# A minibinder against a CBS domain-containing protein, side chain by side chain

The surface this minibinder covers on its target, a CBS domain-containing protein, is made of a helix, a neighbouring strand and the loops around them. It mixes acidic side chains with hydrophobic ones and several serines. The 75-residue binder meets it with three strands and nearby loops.

Target sequence: MTITLERTETAATVGDLMTCPELQVSDDVMVDMAMDILQSSGVDHLLVRDDDGRCAGLLTRLHLAPFQARSWYTERTPVRDIVLDRAPFATADMPADAAAAAMRARGLDVWPVVDHDGHAIGLLSF

Starting binder sequence: SYYRKVLAFKFYSKKKREKLVELIRKLAEENPDFDVEIYKAEPIPGGPIYWLLVRVYREENEEIVEKLAEEIRAQ

This is the structural model for those sequences.
Amino acid sequence: MTITLERTETAATVGDLMTCPELQVSDDVMVDMAMDILQSSGVDHLLVRDDDGRCAGLLTRLHLAPFQARSWYTERTPVRDIVLDRAPFATADMPADAAAAAMRARGLDVWPVVDHDGHAIGLLSF
Amino acid sequence: SYYRKVLAFKFYSKKKREKLVELIRKLAEENPDFDVEIYKAEPIPGGPIYWLLVRVYREENEEIVEKLAEEIRAQ
Repeated sequence: MTITLERTETAATVGDLMTCPELQVSDDVMVDMAMDILQSSGVDHLLVRDDDGRCAGLLTRLHLAPFQARSWYTERTPVRDIVLDRAPFATADMPADAAAAAMRARGLDVWPVVDHDGHAIGLLSF
Repeated sequence: SYYRKVLAFKFYSKKKREKLVELIRKLAEENPDFDVEIYKAEPIPGGPIYWLLVRVYREENEEIVEKLAEEIRAQ
């Protein structure tokens, strides 16, 4: 009698699980505007792109918490100059369990998914 | 105390978003008290959502912008 497990089931990939992002902002947007956008749009995080259209990172409410009482500073500081969740990012062909482990190791709740040119194509969360 | 708010609008039509931008700019040119700031977010590749973010500094201007956006969406 053989107890061999069947191996025909394909493991899920990041591409199978990712969601389509709805909003991104340029990394030259001021921190005060980014704070207002998060407050008003109902999203919990912002994809940030650089001048080349590549993903520069993910901005969350936690990244903005230190700036809440510093309005003069936030009006003059672009998002590219503050702490973000930056590279490396996920790719669509990455196995989902490997991506989950990488997110856990970095303490990420949401992870951008990028194409071969570095453009954001999705968001991964579990 | 200052009044400050960002209004966030999703458009699935670039034309409708640009029409709202045009109306806002025209009001701002004609009315010094219509002091608003506009941010047009670029759509994600493959995602056809055209966000318009409007920062307002007066409650009456919030109401004006919301009404204009509602009228454009109804078209």

Nothing here has been assayed: the structures and all effects on binding are a model's predictions. Each variant is compared with the parent sequence, meaning the best design up to that point.

## R4A

Binder Arg4 sits in a loop and forms a salt bridge with Asp36 on the target helix. Cutting it back to alanine is predicted to be severely damaging. The variant cannot be placed reliably on the target, so there are no new contacts to interpret. Alanine has neither charge nor reach, and the loss probably removes an electrostatic anchor. Arg4 stays.

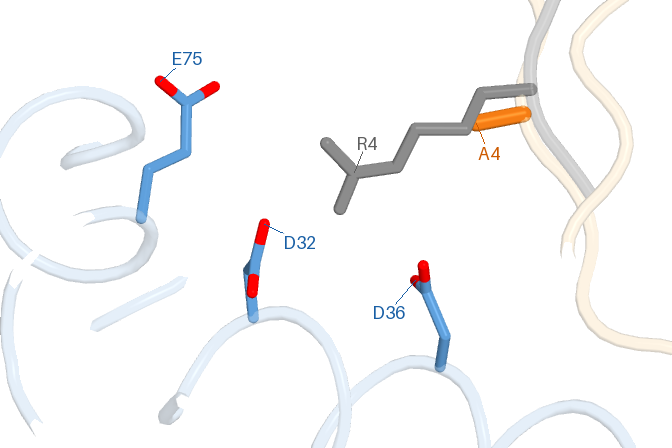
R4A with target Asp32, Asp36 and Glu75, the old side chain in gray, the new one in orange and target residues in blue. Only one of the repeated predictions is pictured each time, with dashes for its possible hydrogen bonds; the description keeps to bonds found in a majority of the models.

## L53Y

On the binder's third strand, Leu53 rests against target Ile37. With tyrosine here, the predicted effect is positive. Tyr53 keeps the Ile37 contact, reaches target Val25 and hydrogen-bonds to the backbone of target Gln24.

The binder also shifts. Its Val6 picks up target Met33 and Ile37, and its Tyr39 gains a hydrogen bond to target Asp28. In exchange, binder Glu42 loses its salt bridge to target Arg49, and binder Ile44 leaves target Pro21 and Gln24. The ring plausibly fills the space between the target's strand and helix better than leucine does. L53Y enters the parent sequence.

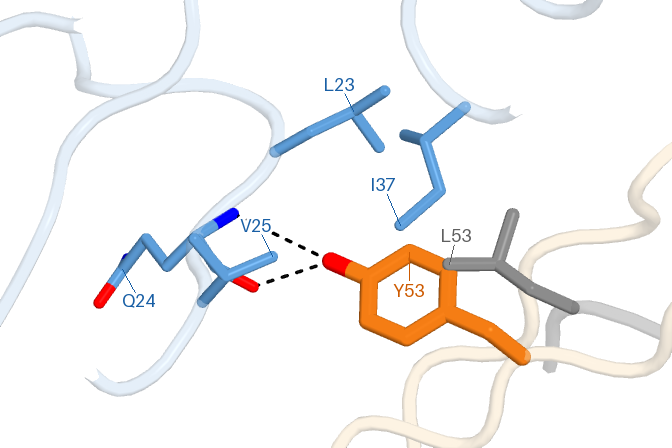
L53Y with target Leu23, Gln24, Val25 and Ile37.

## R4K

This mutation exchanges binder Arg4, the partner of target Asp36, for another positive residue. The lysine variant is expected to be a weaker binder and is set aside. Lys4 still forms the salt bridge, so the contacts alone do not explain the drop. Arginine's broad guanidinium group may offer a carboxylate better hydrogen-bonding geometry than lysine's amine does.

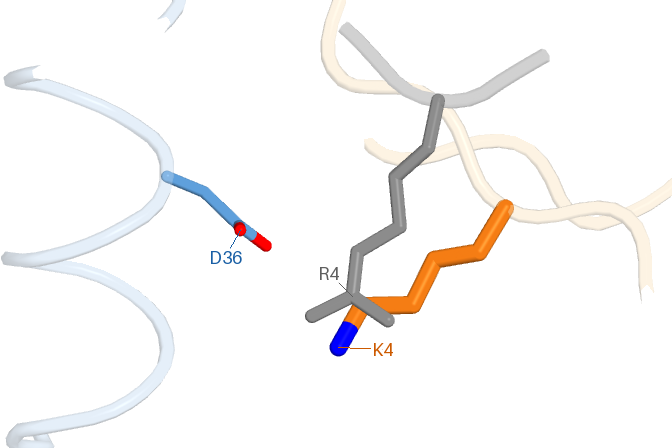
R4K beside target Asp36.

## W51K

Binder Trp51, on the third strand, lies against target Leu23 in the current parent sequence. Replacing it with lysine is expected to hurt badly, and the model no longer settles on a trustworthy binding arrangement. A flexible, charged chain is presumably a poor substitute for a broad ring over a hydrophobic part of the target strand. Trp51 is retained.

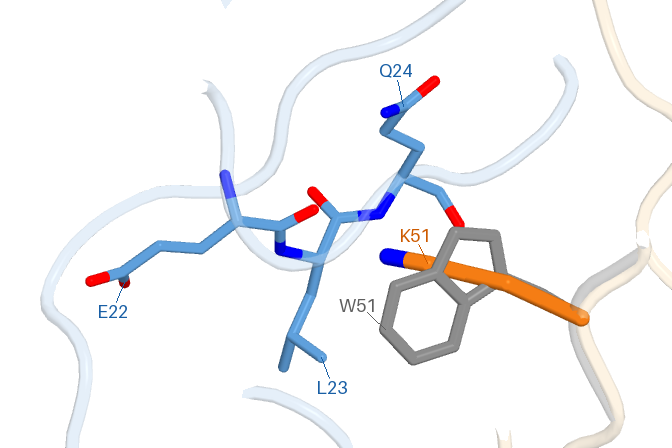
W51K, laid onto the parent's pose, with target Glu22, Leu23 and Gln24.

## Y53F

Binder Tyr53 touches target Val25 and Ile37 and hydrogen-bonds to the Gln24 backbone. Phenylalanine keeps the ring and removes the hydroxyl. The predicted effect is strongly positive, and this variant becomes the parent sequence.

The binder shifts again, leaving Phe53 among target Leu23, Ile37 and Ser41. Binder Val6 and Ala8 now lean on target Ser40, and binder Tyr39 reaches target Ile37. Val6 gives up target Met33 and Ile37, along with its backbone hydrogen bond to Ser40. A likely reading is that the ring can seat better between strand and helix once it has no hydroxyl to satisfy. A hydrogen bond need not be a net benefit, since its partners must give up water and hold a particular geometry.

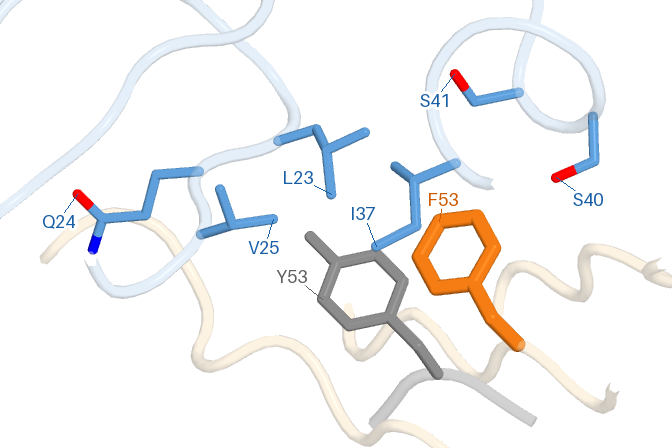
Y53F with target Leu23, Gln24, Val25, Ile37, Ser40 and Ser41.

## I44V

Ile44, in a binder loop, now contacts target Pro21, Leu23 and Gln24. Shortening it to valine is predicted to be tolerated, with no real gain or loss. Val44 touches the same residues, which suggests that isoleucine's extra carbon contributes little. The parent sequence keeps Ile44.

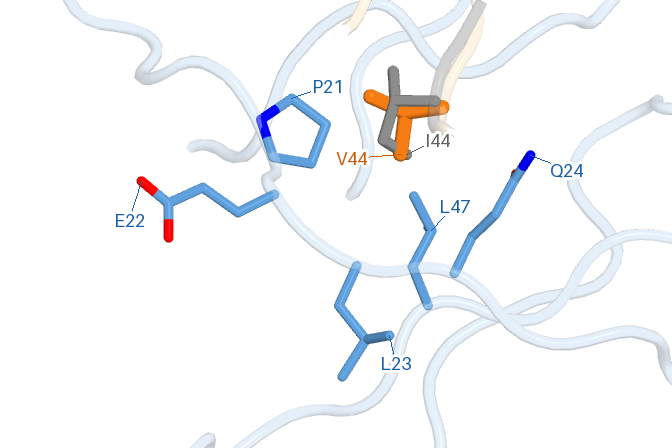
I44V with target Pro21, Glu22, Leu23, Gln24 and Leu47.

## V6K

From the binder's first strand, Val6 faces Asp36 and Ser40 on the target helix. Lysine in its place is predicted to be highly damaging and is not kept. Lys6 lies along target Asp36 and Gln39 and hydrogen-bonds to the latter, while binder Trp51 gains a contact with target Glu22. However, position 6 no longer touches Ser40. That loss, together with the cost of partly burying a charge, may outweigh the new interactions.

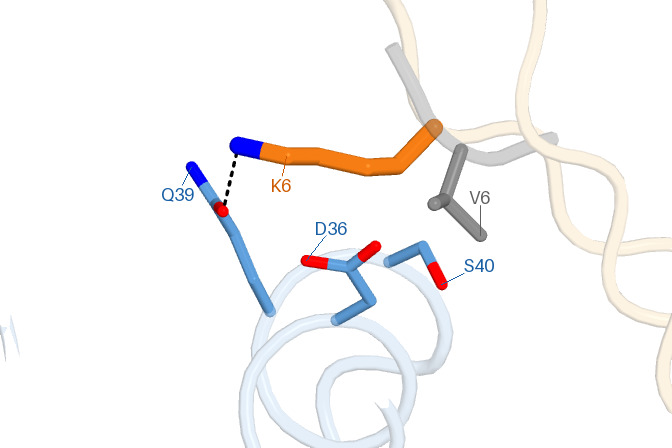
V6K with target Asp36, Gln39 and Ser40.

## W51F

Binder Trp51 now touches target Leu23 and Ser41 and donates a hydrogen bond to the backbone of target Glu22. Phenylalanine, a smaller aromatic residue, is expected to hurt. Phe51 contacts Glu22 and Leu23 but cannot make the hydrogen bond, and both it and binder Phe53 are out of contact with Ser41. The indole's size and its NH group may each matter, although this mutation cannot separate them. Tryptophan remains.

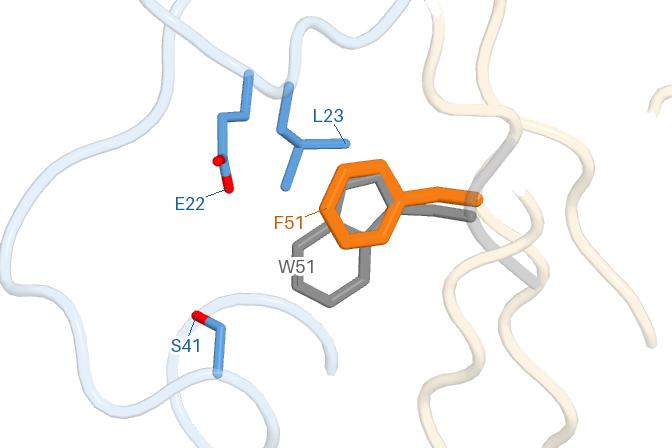
W51F with target Glu22, Leu23 and Ser41.

## R55V

Arg55, on the binder's third strand, forms salt bridges with target Asp32 and Asp36. Changing it to valine has a large negative predicted effect, and the variant's position on the target becomes uncertain. Valine generally suits a strand, but it offers nothing to carboxylates a helical turn apart. Arg55 appears to secure the binder on this acidic patch, and it stays.

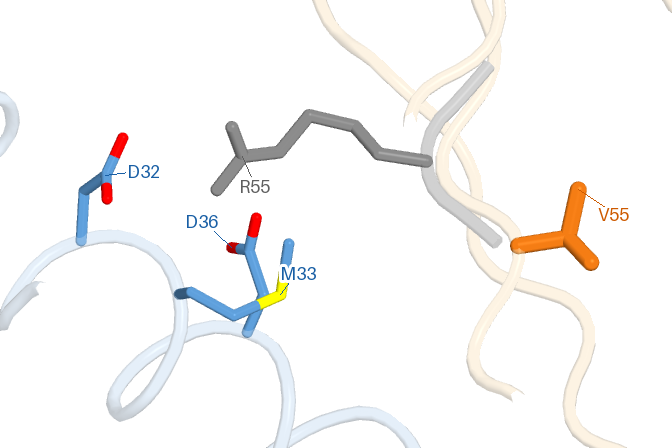
R55V, superimposed on the parent's pose, with target Asp32, Met33 and Asp36.

## I49L

Binder Ile49 is a loop residue resting on target Glu22. Its isomer leucine is expected neither to help nor to hurt. Leu49 keeps that contact, while binder Glu42 comes against target Arg49 and binder Trp51 against target Glu22. The branching of this side chain seems unimportant, and the parent sequence is unchanged.

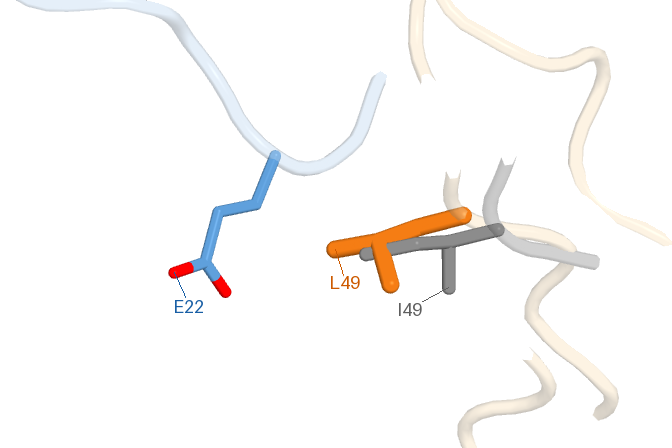
I49L beside target Glu22.

## V6Y

Here tyrosine replaces binder Val6, which contacts target Asp36 and Ser40. The predicted effect is negative. Tyr6 touches only Asp36, and an added contact between binder Glu42 and target Arg49 does not make up the difference. The rigid ring may be too bulky to lie against the helix near Ser40. The mutation is dropped.

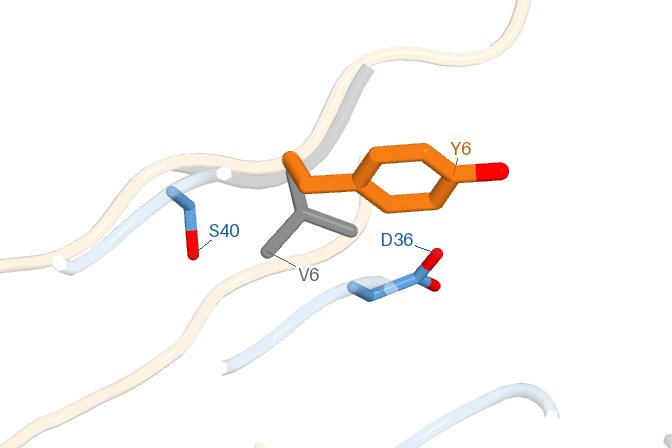
V6Y with target Asp36 and Ser40.

## P45Q

Pro45, in a binder loop, only grazes target Gln24. Glutamine is predicted to be tolerated, leaving the design about level with the parent sequence. Gln45 brushes target Asp115, Ala120 and Ile121, and binder Glu42 meets target Arg49. Neither proline nor glutamine engages the target closely, which probably explains the indifference. Pro45 is kept.

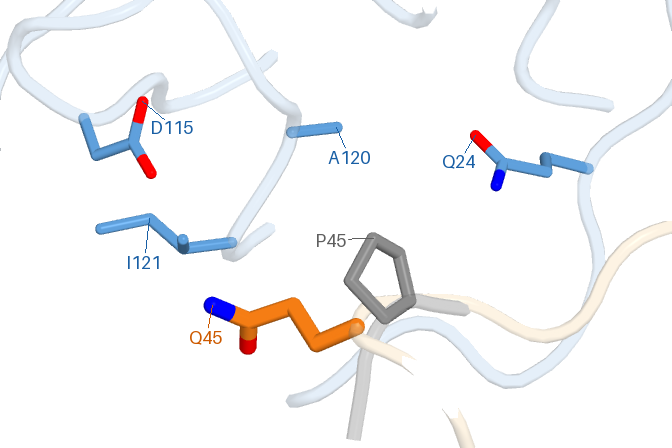
P45Q with target Gln24, Asp115, Ala120 and Ile121.

## V6R

This variant puts arginine where binder Val6 meets target Asp36 and Ser40. It is expected to be a much weaker binder and is not carried forward. Arg6 does form a salt bridge with Asp36 and touches target Gln39. Elsewhere, binder Glu42 makes a backbone-to-backbone hydrogen bond with target Gln24, and binder Ile44 reaches target Cys20 and Ile121.

As with lysine and tyrosine, though, the Ser40 contact is gone. Binder Arg4 and Arg55 already serve the acidic patch, so another positive charge may mostly crowd them.

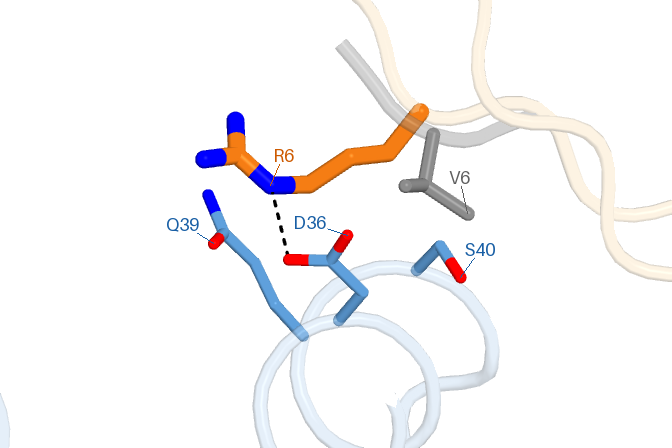
V6R with target Asp36, Gln39 and Ser40.

## F53V

Binder Phe53 spans target Leu23, Ile37 and Ser41. Substituting valine is predicted to be very damaging. Val53 reaches only Ile37. Binder Trp51 loses its hydrogen bond to target Glu22 and simply rests against it, while binder Glu42 gains a backbone hydrogen bond with target Gln24 and binder Ile44 touches target Ile121. Hydrophobicity alone seems insufficient at position 53, where a short side chain probably leaves a gap. Phe53 stays.

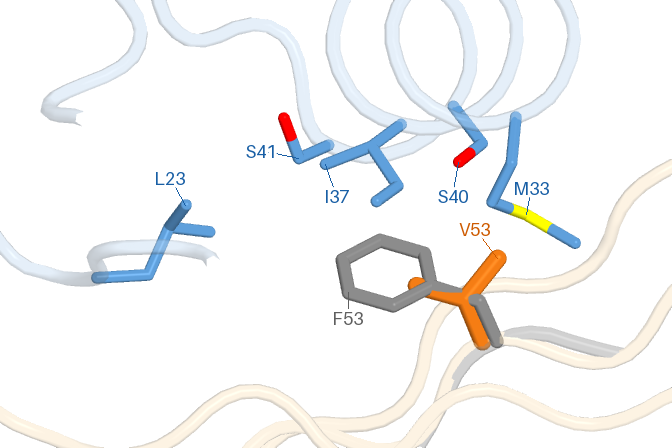
F53V with target Leu23, Met33, Ile37, Ser40 and Ser41.

## I49Y

Tyrosine takes the place of binder Ile49, next to target Glu22. The predicted effect is neutral. Tyr49 makes the same contact, and binder Glu42 touches target Arg49. Since isoleucine, leucine and tyrosine fare alike, this loop position probably has room to spare. The parent sequence retains isoleucine.

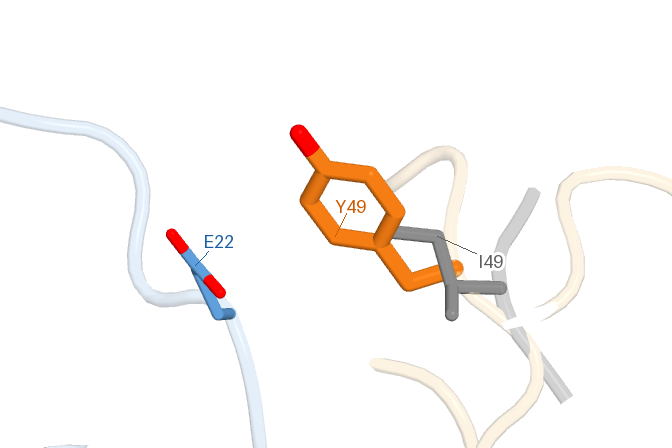
I49Y beside target Glu22.

## Y39I

Tyr39, on the binder's second strand, lies across target Val25, Val29, Met33 and Ile37 and hydrogen-bonds to the backbone of target Ser26. Isoleucine here is predicted to be damaging. Ile39 keeps only the Met33 contact. Binder Arg4 gains a salt bridge to target Glu75 and binder Trp51 touches target Val43, but these apparently cannot replace the ring's coverage and its hydrogen bond. Tyr39 is retained.

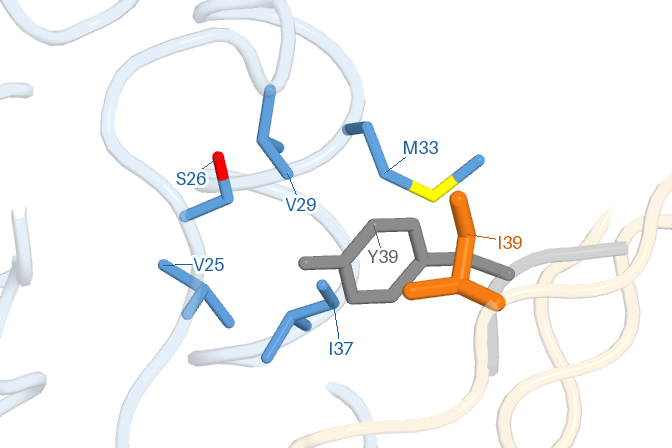
Y39I with target Val25, Ser26, Val29, Met33 and Ile37.

## V6M

Binder Val6, against target Asp36 and Ser40, is changed to methionine. The mutation is predicted to be advantageous and joins the parent sequence. Met6 preserves both contacts and extends to target Met33. Being flexible and uncharged, it can probably follow the helix surface while staying on Ser40, which lysine, arginine and tyrosine all leave.

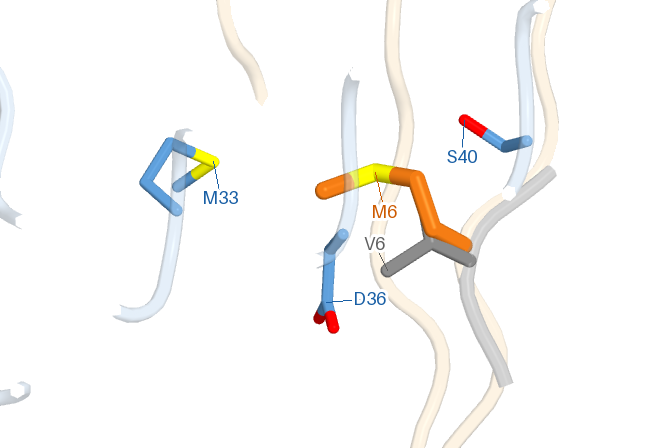
V6M with target Met33, Asp36 and Ser40.

## The resulting design: V6M/L53F

The best design overall carries V6M/L53F, with position 53 reached by way of tyrosine. It is expected to be a much stronger binder than the starting sequence, and its interface is modelled with confidence.

Final binder sequence: SYYRKMLAFKFYSKKKREKLVELIRKLAEENPDFDVEIYKAEPIPGGPIYWLFVRVYREENEEIVEKLAEEIRAQ

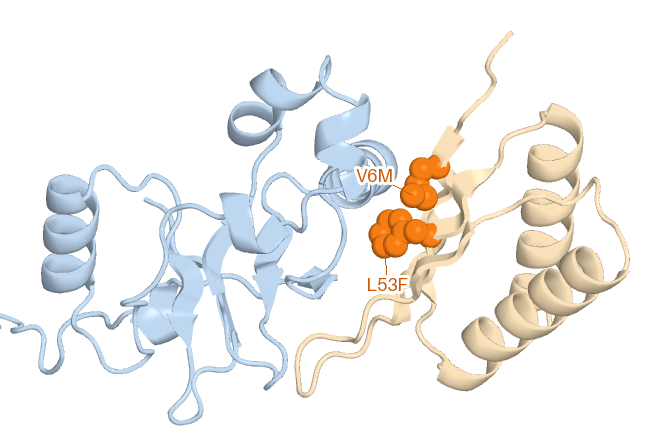
The whole final complex, with the target in pale blue, the binder in pale orange and the V6M/L53F side chains as orange spheres.

## What this target wants from a binder

The predictions favor an aromatic centre over the target's strand and helix. At binder position 53, phenylalanine does best of the residues tried, lying against target Leu23, Ile37 and Ser41. Binder Trp51 and Tyr39 flank it, combining hydrophobic contact with hydrogen bonds to the target backbone at Glu22 and Ser26, respectively.

Along the helix, they favor arginine at binder positions 4 and 55, paired with target Asp32 and Asp36. Binder position 6 is best served by a flexible, nonpolar side chain such as methionine, which reaches target Met33 while keeping Ser40. Binder loop positions 44, 45 and 49 accept the substitutions tried without benefiting from them.

The predictions argue against smaller side chains at binder positions 39, 51 and 53, against replacing either arginine (even with lysine at position 4), and against a positive charge or a bulky ring at position 6, despite the aspartate beside it.